The target is acyl carrier protein: MSDIADRVKNIVVEHLGVDADKVVEGASFIDDLGADSLDTVELVMAFEEEFGVEIPDDAAEKILTVKDAVSFLEESAS

The starting nanobody, numbered sequentially along its chain: QVQLQESGGGLVQAGGSLRLSCVASGRPVSKLLIVWFRQAPGKERKFVAAIVRGVTEYAESVKGRFTISRDNAKNTVHLQMNSLKPEDTAVYYCHSHSRYRKEEYWGKGTQVTVSS

In silico complex, binder last:
């Protein structure tokens, strides 16, 4: 079980105010979950704080879906 | 604990310019979402501009006239206000929030008065 995936999902649900069942790995923050550009930056910053990592701007640009976030954080948390 | 302090307000004639500053303490401004709001007498506070990392947003009424910027070395956010109009008259507030930390901070505000 991925603890990272659960924590990412919880942050996304809290920040975007969406139903948890919509936060599937392929869900796009903007297209599927209703985020705007500020929301996506706030999400990245929340991930940085939750996981104690820094996400460079060029990596943040590639974090467009829940799966993108989980994949980056799993790779960075090692 | 974040603290925000605005400065740069004043009286200016229509068409003039002012530069507001918001000095942050307690955390690096590069880690904050900074938003300028303004409140005219008898009105609700209204969004003016925001900056977070490399993203800026503006209210439609100020686009092309106002520019928000960040100086990380001075831990300061600026709002450059050009082509000022009497309807820009308001108290301008610097604001930061974190949905993750469930925290919200406001400055005390700085008065901007634009005379015709």
């Amino acid at each position: 079980m991925s603890d990272i995936a659960d924590r990412v999902k919880n942050i996304v649900v809290e920040h975007l105010g969406v139903d948890a069942d919509k936060v599937v790995e392929g869900a796009s923050f903007i297209d599927d979950l209703g985020a705007d550009s500020l929301d996506t930056v706030e999400l990245v910053m929340a991930f940085e704080e939750e996981f104690g990592v820094e996400i460079p701007d060029d990596a943040a640009e590639k974090i467009l879906t829940v799966k993108d976030a989980v994949s980056f954080l799993e790779e960075s948390a090692s | 604990q974040v603290q925000l302090q605005e400065s740069g307000g004043g009286l200016v004639q229509a068409g003039g310019s002012l530069r507001l500053s918001c000095v942050a303490s307690g955390r690096p401004v590069s880690k904050l979402l900074i938003v300028w709001f303004r409140q005219a007498p008898g009105k609700e506070r209204k969004f003016v501009a925001a900056i977070v990392r490399g993203v800026t947003e503006y209210a439609e009424s100020v686009k092309g006239r106002f520019t928000i910027s960040r100086d990380n070395a001075k831990n300061t956010v600026h709002l450059q206000m050009n082509s000022l109009k009497p309807e820009d008259t308001a108290v301008y507030y610097c604001h930061s929030h974190s949905r993750y930390r469930k925290e919200e901070y406001w400055g005390k505000g700085t008065q901007v008065t634009v005379s015709s």

Every structure and every change in binding described here is computed, not measured in the lab.

What happens with the binder edits R53→P in CDR2 and R99→T in CDR3?

Prediction: Affinity is much lower than for the template, the best design so far, and no reliable complex emerges. In the template, R53 forms salt bridges with target E48 and D57, lies against V41 and M45, and hydrogen-bonds to the I55 backbone. Binder R99 pairs with target D39 and E42. Taking both positive charges away from such an acidic surface is probably costly.

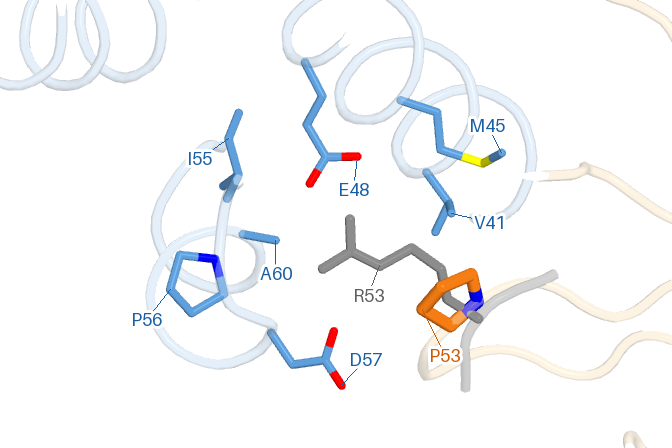
R53→P near target E48, I55 and D57, with the old side chain gray, the new one orange and target residues blue. These views use one predicted model apiece and draw its polar contacts as dashes; the text follows the consensus of the predictions, so the two can differ.

How does R53→Y fare alongside L32→M in CDR1?

Prediction: This mutant also has far lower affinity, and its placement is uncertain. Binder L32 only grazes target M45, so suspicion falls on the loss of R53. Tyrosine can cover a hydrophobic patch, but it cannot replace salt bridges.

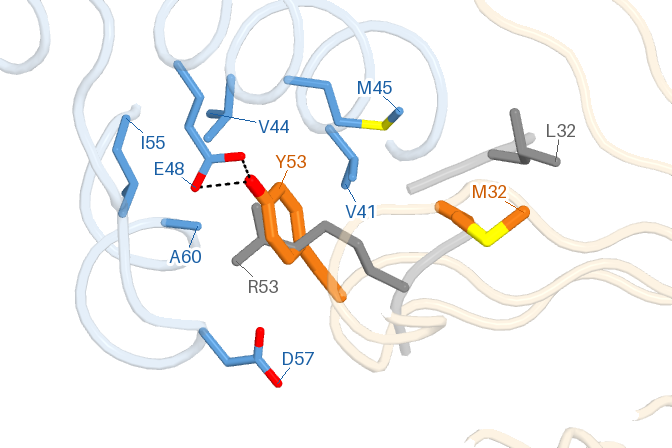
R53→Y and L32→M, with target V41, M45, E48 and D57.

What about K31→F in CDR1 with R101→Q in CDR3?

Prediction: Affinity falls steeply, leaving no dependable model of the complex. The template's K31 pairs with target E54, and its R101 with target E49. Both replacements are neutral, which points to lost charge pairing, though either edit could dominate.

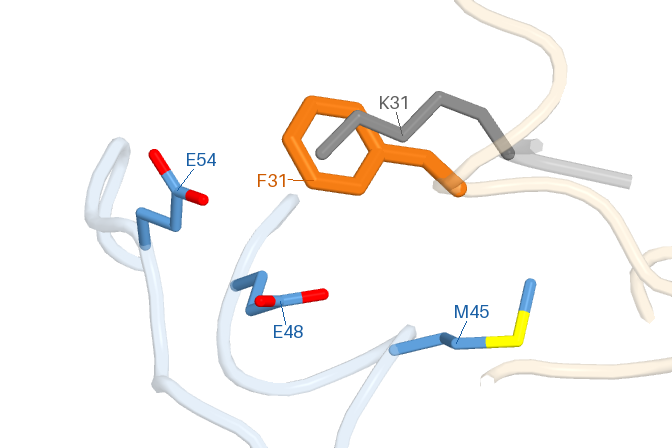
K31→F beside target M45, E48 and E54.

Suppose the binder takes K31→E, together with V55→L in CDR2?

Prediction: Affinity is lower. Binder L55 adds target S37 to the L38 and V41 that valine already touches, but E31 loses the salt bridge to target E54, and binder E57 gives up its hydrogen bond to S37. Reversing a charge that faces an acid is the likelier liability.

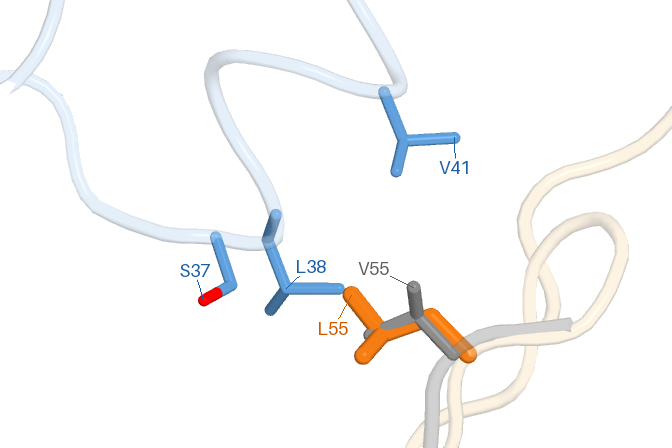
V55→L with target S37, L38 and V41.

What do R27→T in CDR1 and A50→S in CDR2 do?

Prediction: They give much lower affinity and no trustworthy binding arrangement. Binder R27 only brushes target E49, and binder A50 is just as marginal against target L38, so the contacts don't explain a loss this large.

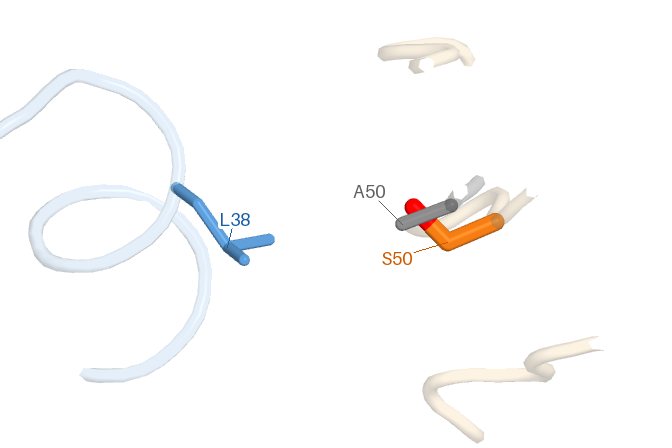
A50→S next to target L38.

And if A50→L is combined with H97→R in CDR3?

Prediction: Affinity is higher, and this mutant becomes the template. Binder L50 rests against target L38, which alanine scarcely reached, while R97 turns a hydrogen bond with target E42 into a salt bridge. Nearby, binder R27 gains a salt bridge to target E49, binder R99 loses its own to E42, and binder E57 loosens from target S37 and L38. Better hydrophobic packing, the added charge or both may outweigh those losses.

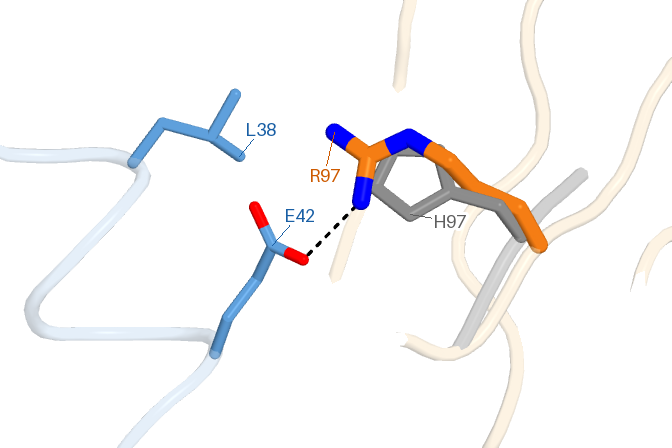
H97→R with target L38 and E42.

How does CDR3 respond to S98→N and R101→K?

Prediction: The mutant comes out lower in affinity. Binder K101 keeps the salt bridge to target E49, and position 98 still hardly meets that residue. The differences lie elsewhere: binder R53 slips off target M45, and binder R99 loses a hydrogen bond to the target's H15 backbone while regaining its bridge to E42. The cost may therefore be indirect.

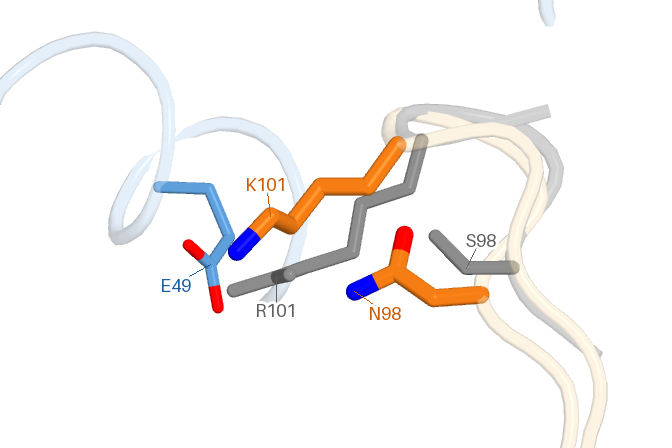
R101→K and S98→N around target E49.

What follows from R27→E plus R101→H?

Prediction: Far lower affinity follows, with no settled position on the target. Both template arginines form salt bridges with target E49. Glutamate should repel that acid and histidine is mostly uncharged at neutral pH, so the attraction here probably disappears.

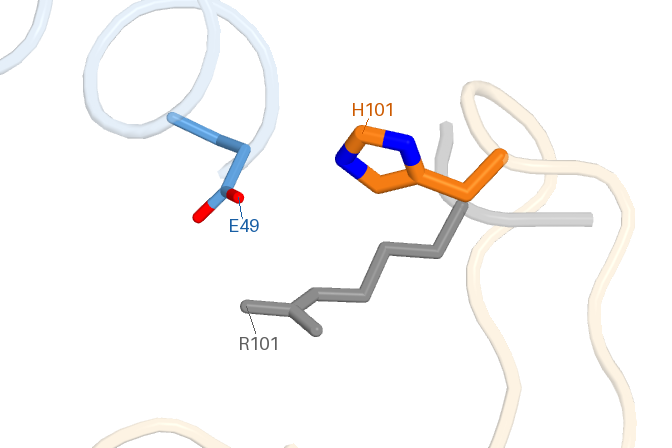
R101→H beside target E49.

What is the effect of E57→S in CDR2 with Y100→L in CDR3?

Prediction: Affinity is much lower, and the complex cannot be modelled with confidence. Binder E57 is peripheral in this template, but Y100 lies across target I11, A46, E49 and E50 and hydrogen-bonds to E50. Leucine has neither the ring nor the hydroxyl, making it the more plausible cause.

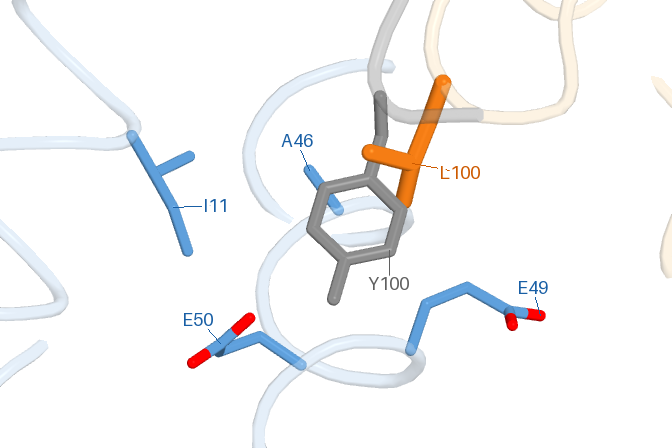
Y100→L among target I11, A46, E49 and E50.

What if tyrosines go into CDR2 and CDR3, as G54→Y and R97→Y?

Prediction: The pair gives higher affinity and is carried into the template. Where glycine made no lasting contact, binder Y54 spreads over target V41, D57, A60 and E61. Binder Y97 trades the salt bridge with target E42 for a hydrogen bond and packing, and binder L33 settles against E42 too. The extra surface covered by the rings plausibly more than repays the lost charge.

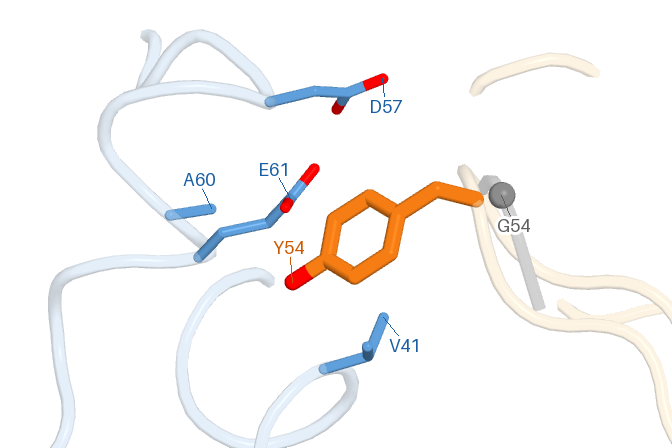
G54→Y with target V41, D57, A60 and E61.

Where do K31→V and L50→F take the design?

Prediction: They lead to lower affinity. Binder V31 merely skims target M45 and cannot keep the salt bridge to E54. Binder F50 touches target L38 as leucine did, while binder L33 shifts from target E42 to L38. The larger ring seems to offer little to offset the missing charge pair.

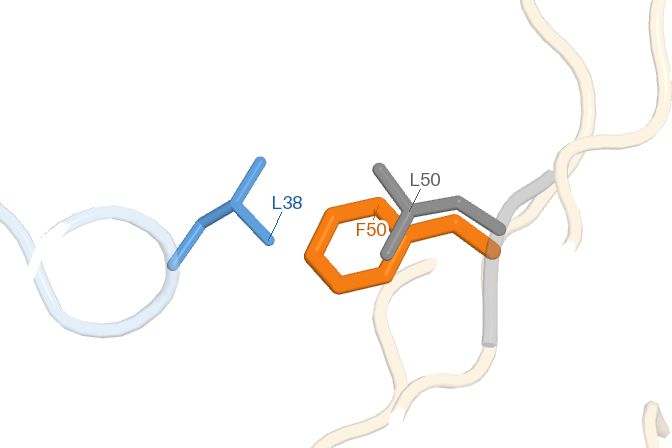
L50→F against target L38.

How about R27→K with R99→N?

Prediction: Affinity is essentially unchanged, and the template stays. Binder N99 still touches target H15 and hydrogen-bonds to E42, but lacks arginine's salt bridges to D39 and E42 and its bond to the H15 backbone. Meanwhile binder K27 pairs with target E49, which R27 only brushes in this template. The gain and the losses may cancel.

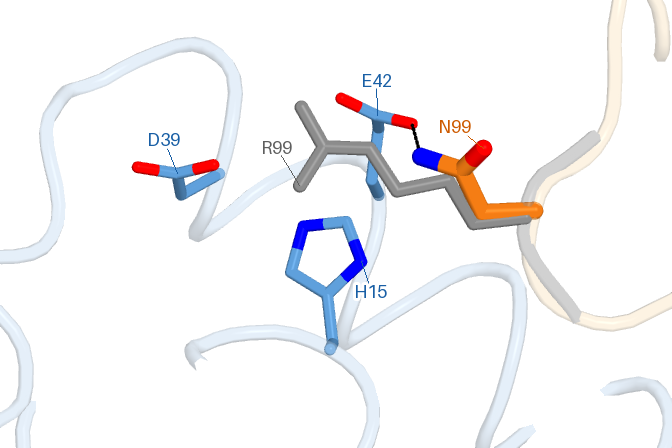
R99→N with target H15, D39 and E42.

What comes of E57→D and Y100→F?

Prediction: Affinity ends up far lower. Binder position 57 goes from slight contact to none that persists. Binder F100 still covers target A46, E49 and E50 and touches H15 instead of I11, but the hydrogen bond to E50 is gone. Binder L33 and Y97 also stop packing against target E42. The Y100 hydroxyl looks important, although both mutants that remove it also alter E57.

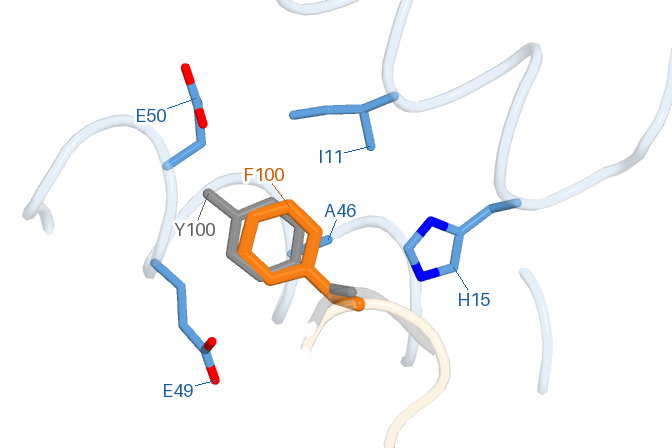
Y100→F among target I11, H15, A46, E49 and E50.

How does the binder handle V55→T with Y97→W?

Prediction: Its affinity is lower. The more polar T55 nearly loses touch with target V41. Binder W97 keeps a hydrogen bond to target E42 without tyrosine's packing, and binder R99 no longer rests on target H15. A looser fit at either edited site could be responsible.

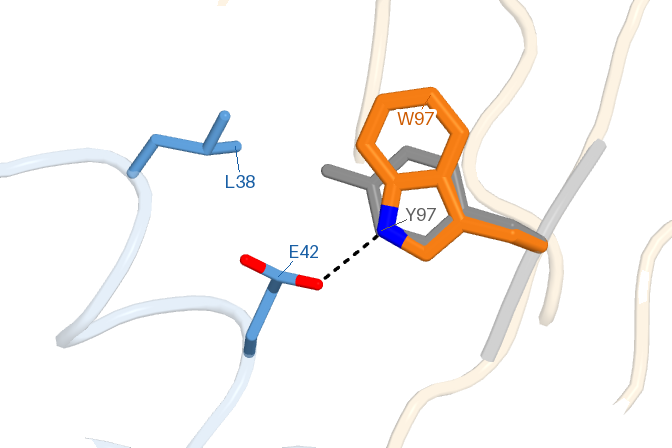
Y97→W near target L38 and E42.

What if V55→L returns, this time with L33→I in CDR1?

Prediction: Higher affinity makes this mutant the new template. Binder I33 holds the same contact with target E42, while L55 reaches target S37 and L38 as well as V41. That wider packing is the visible gain. It suggests that K31→E was the burden in the earlier L55 mutant, though neither mutant tests leucine alone.

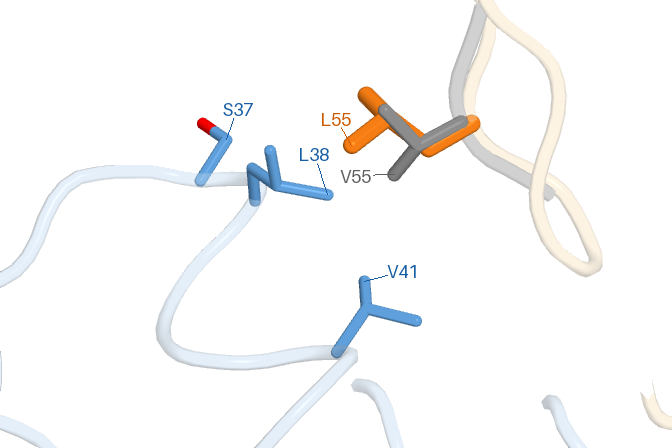
V55→L alongside target S37, L38 and V41.

What do the neighbouring CDR2 edits R53→L and Y54→E bring?

Prediction: They bring much lower affinity. Binder L53 retains only target V41, losing M45, the salt bridges to E48 and D57 and the bond to the I55 backbone. Binder E54 puts a negative charge close to target D57 and E61. Lost attraction and new repulsion likely compound each other, despite a fresh contact between binder I33 and target M45.

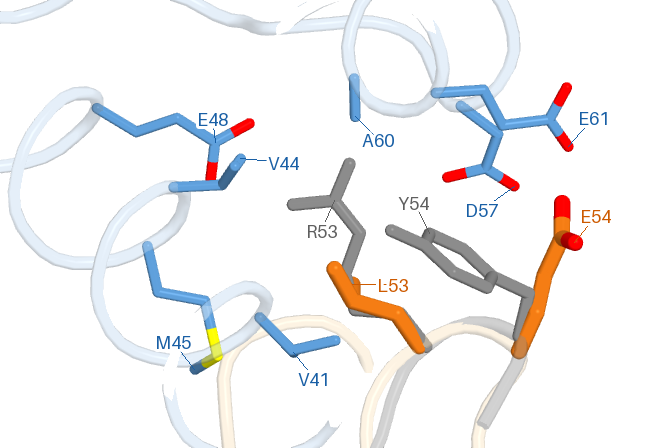
R53→L and Y54→E, with target V41, M45, E48, D57 and E61.

How do V52→L in CDR2 and R101→Q play out?

Prediction: Affinity is far lower than the template's. Binder L52 adds target L38 to V41 and M45, but Q101 offers target E49 only a hydrogen bond in place of a salt bridge and packing. Binder K31 also loses its bridge to target E54, and binder L50 and Y97 stop packing on target L38 and E42, respectively. The missing charge may matter, and the bulkier leucine may unsettle its neighbours.

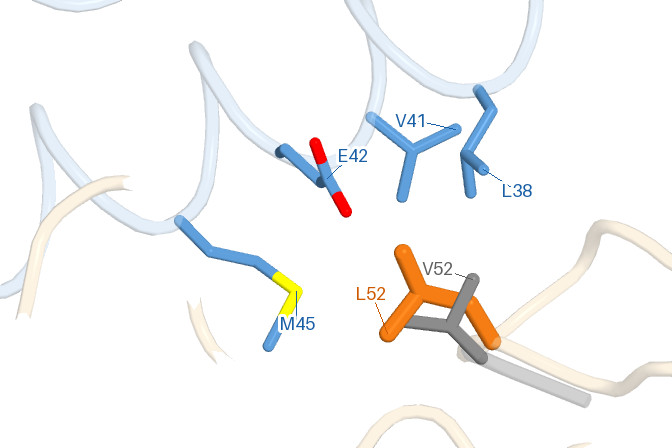
V52→L with target L38, V41, E42 and M45.

The best design overall carries L33→I, A50→L, G54→Y, V55→L and H97→Y, and its predicted affinity is much higher than the starting nanobody's, with a confidently modelled interface.

Its sequence is: QVQLQESGGGLVQAGGSLRLSCVASGRPVSKLIIVWFRQAPGKERKFVALIVRYLTEYAESVKGRFTISRDNAKNTVHLQMNSLKPEDTAVYYCHSYSRYRKEEYWGKGTQVTVSS

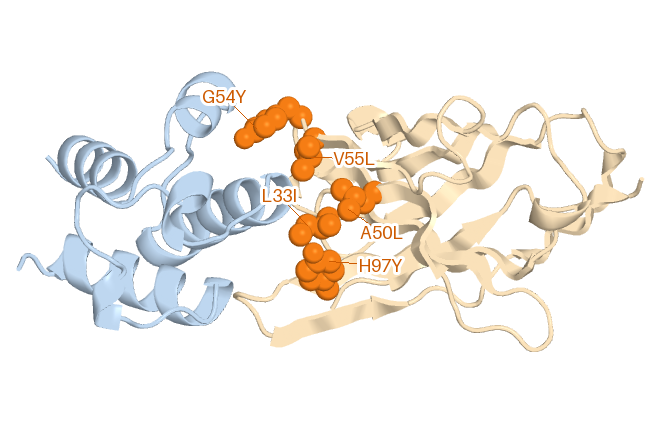
The final complex, with the target pale blue, the binder pale orange and side chains that differ from the start as orange spheres.

So what does this target want from a binder? The predictions favor positive side chains facing its acids: binder K31 against target E54, R53 against target E48 and D57, and R101 against target E49, where even the lysine mutant falls short. Binder R99 pairs with target D39 and E42, though asparagine is tolerated alongside R27→K. Binder K102 pairs with target E14 but is untested.

Around the target's hydrophobic L38, V41 and M45, the predictions favor aliphatic side chains, namely binder L50, V52 and L55, with I33 nearby against target E42. Tyrosine suits the places where a ring can lie along acidic side chains: binder Y54 over target D57 and E61, and binder Y97 and Y100 hydrogen-bonding to target E42 and E50, respectively.

Because the edits come in pairs, each single-position preference is an inference. Still, the predictions argue against removing the positive charge at binder positions 31, 53 or 101, placing an acid beside the target's acids, or dropping the Y100 hydroxyl. Size alone is no guide either, as mutants carrying F50, L52 or W97 all have lower predicted affinity than their templates.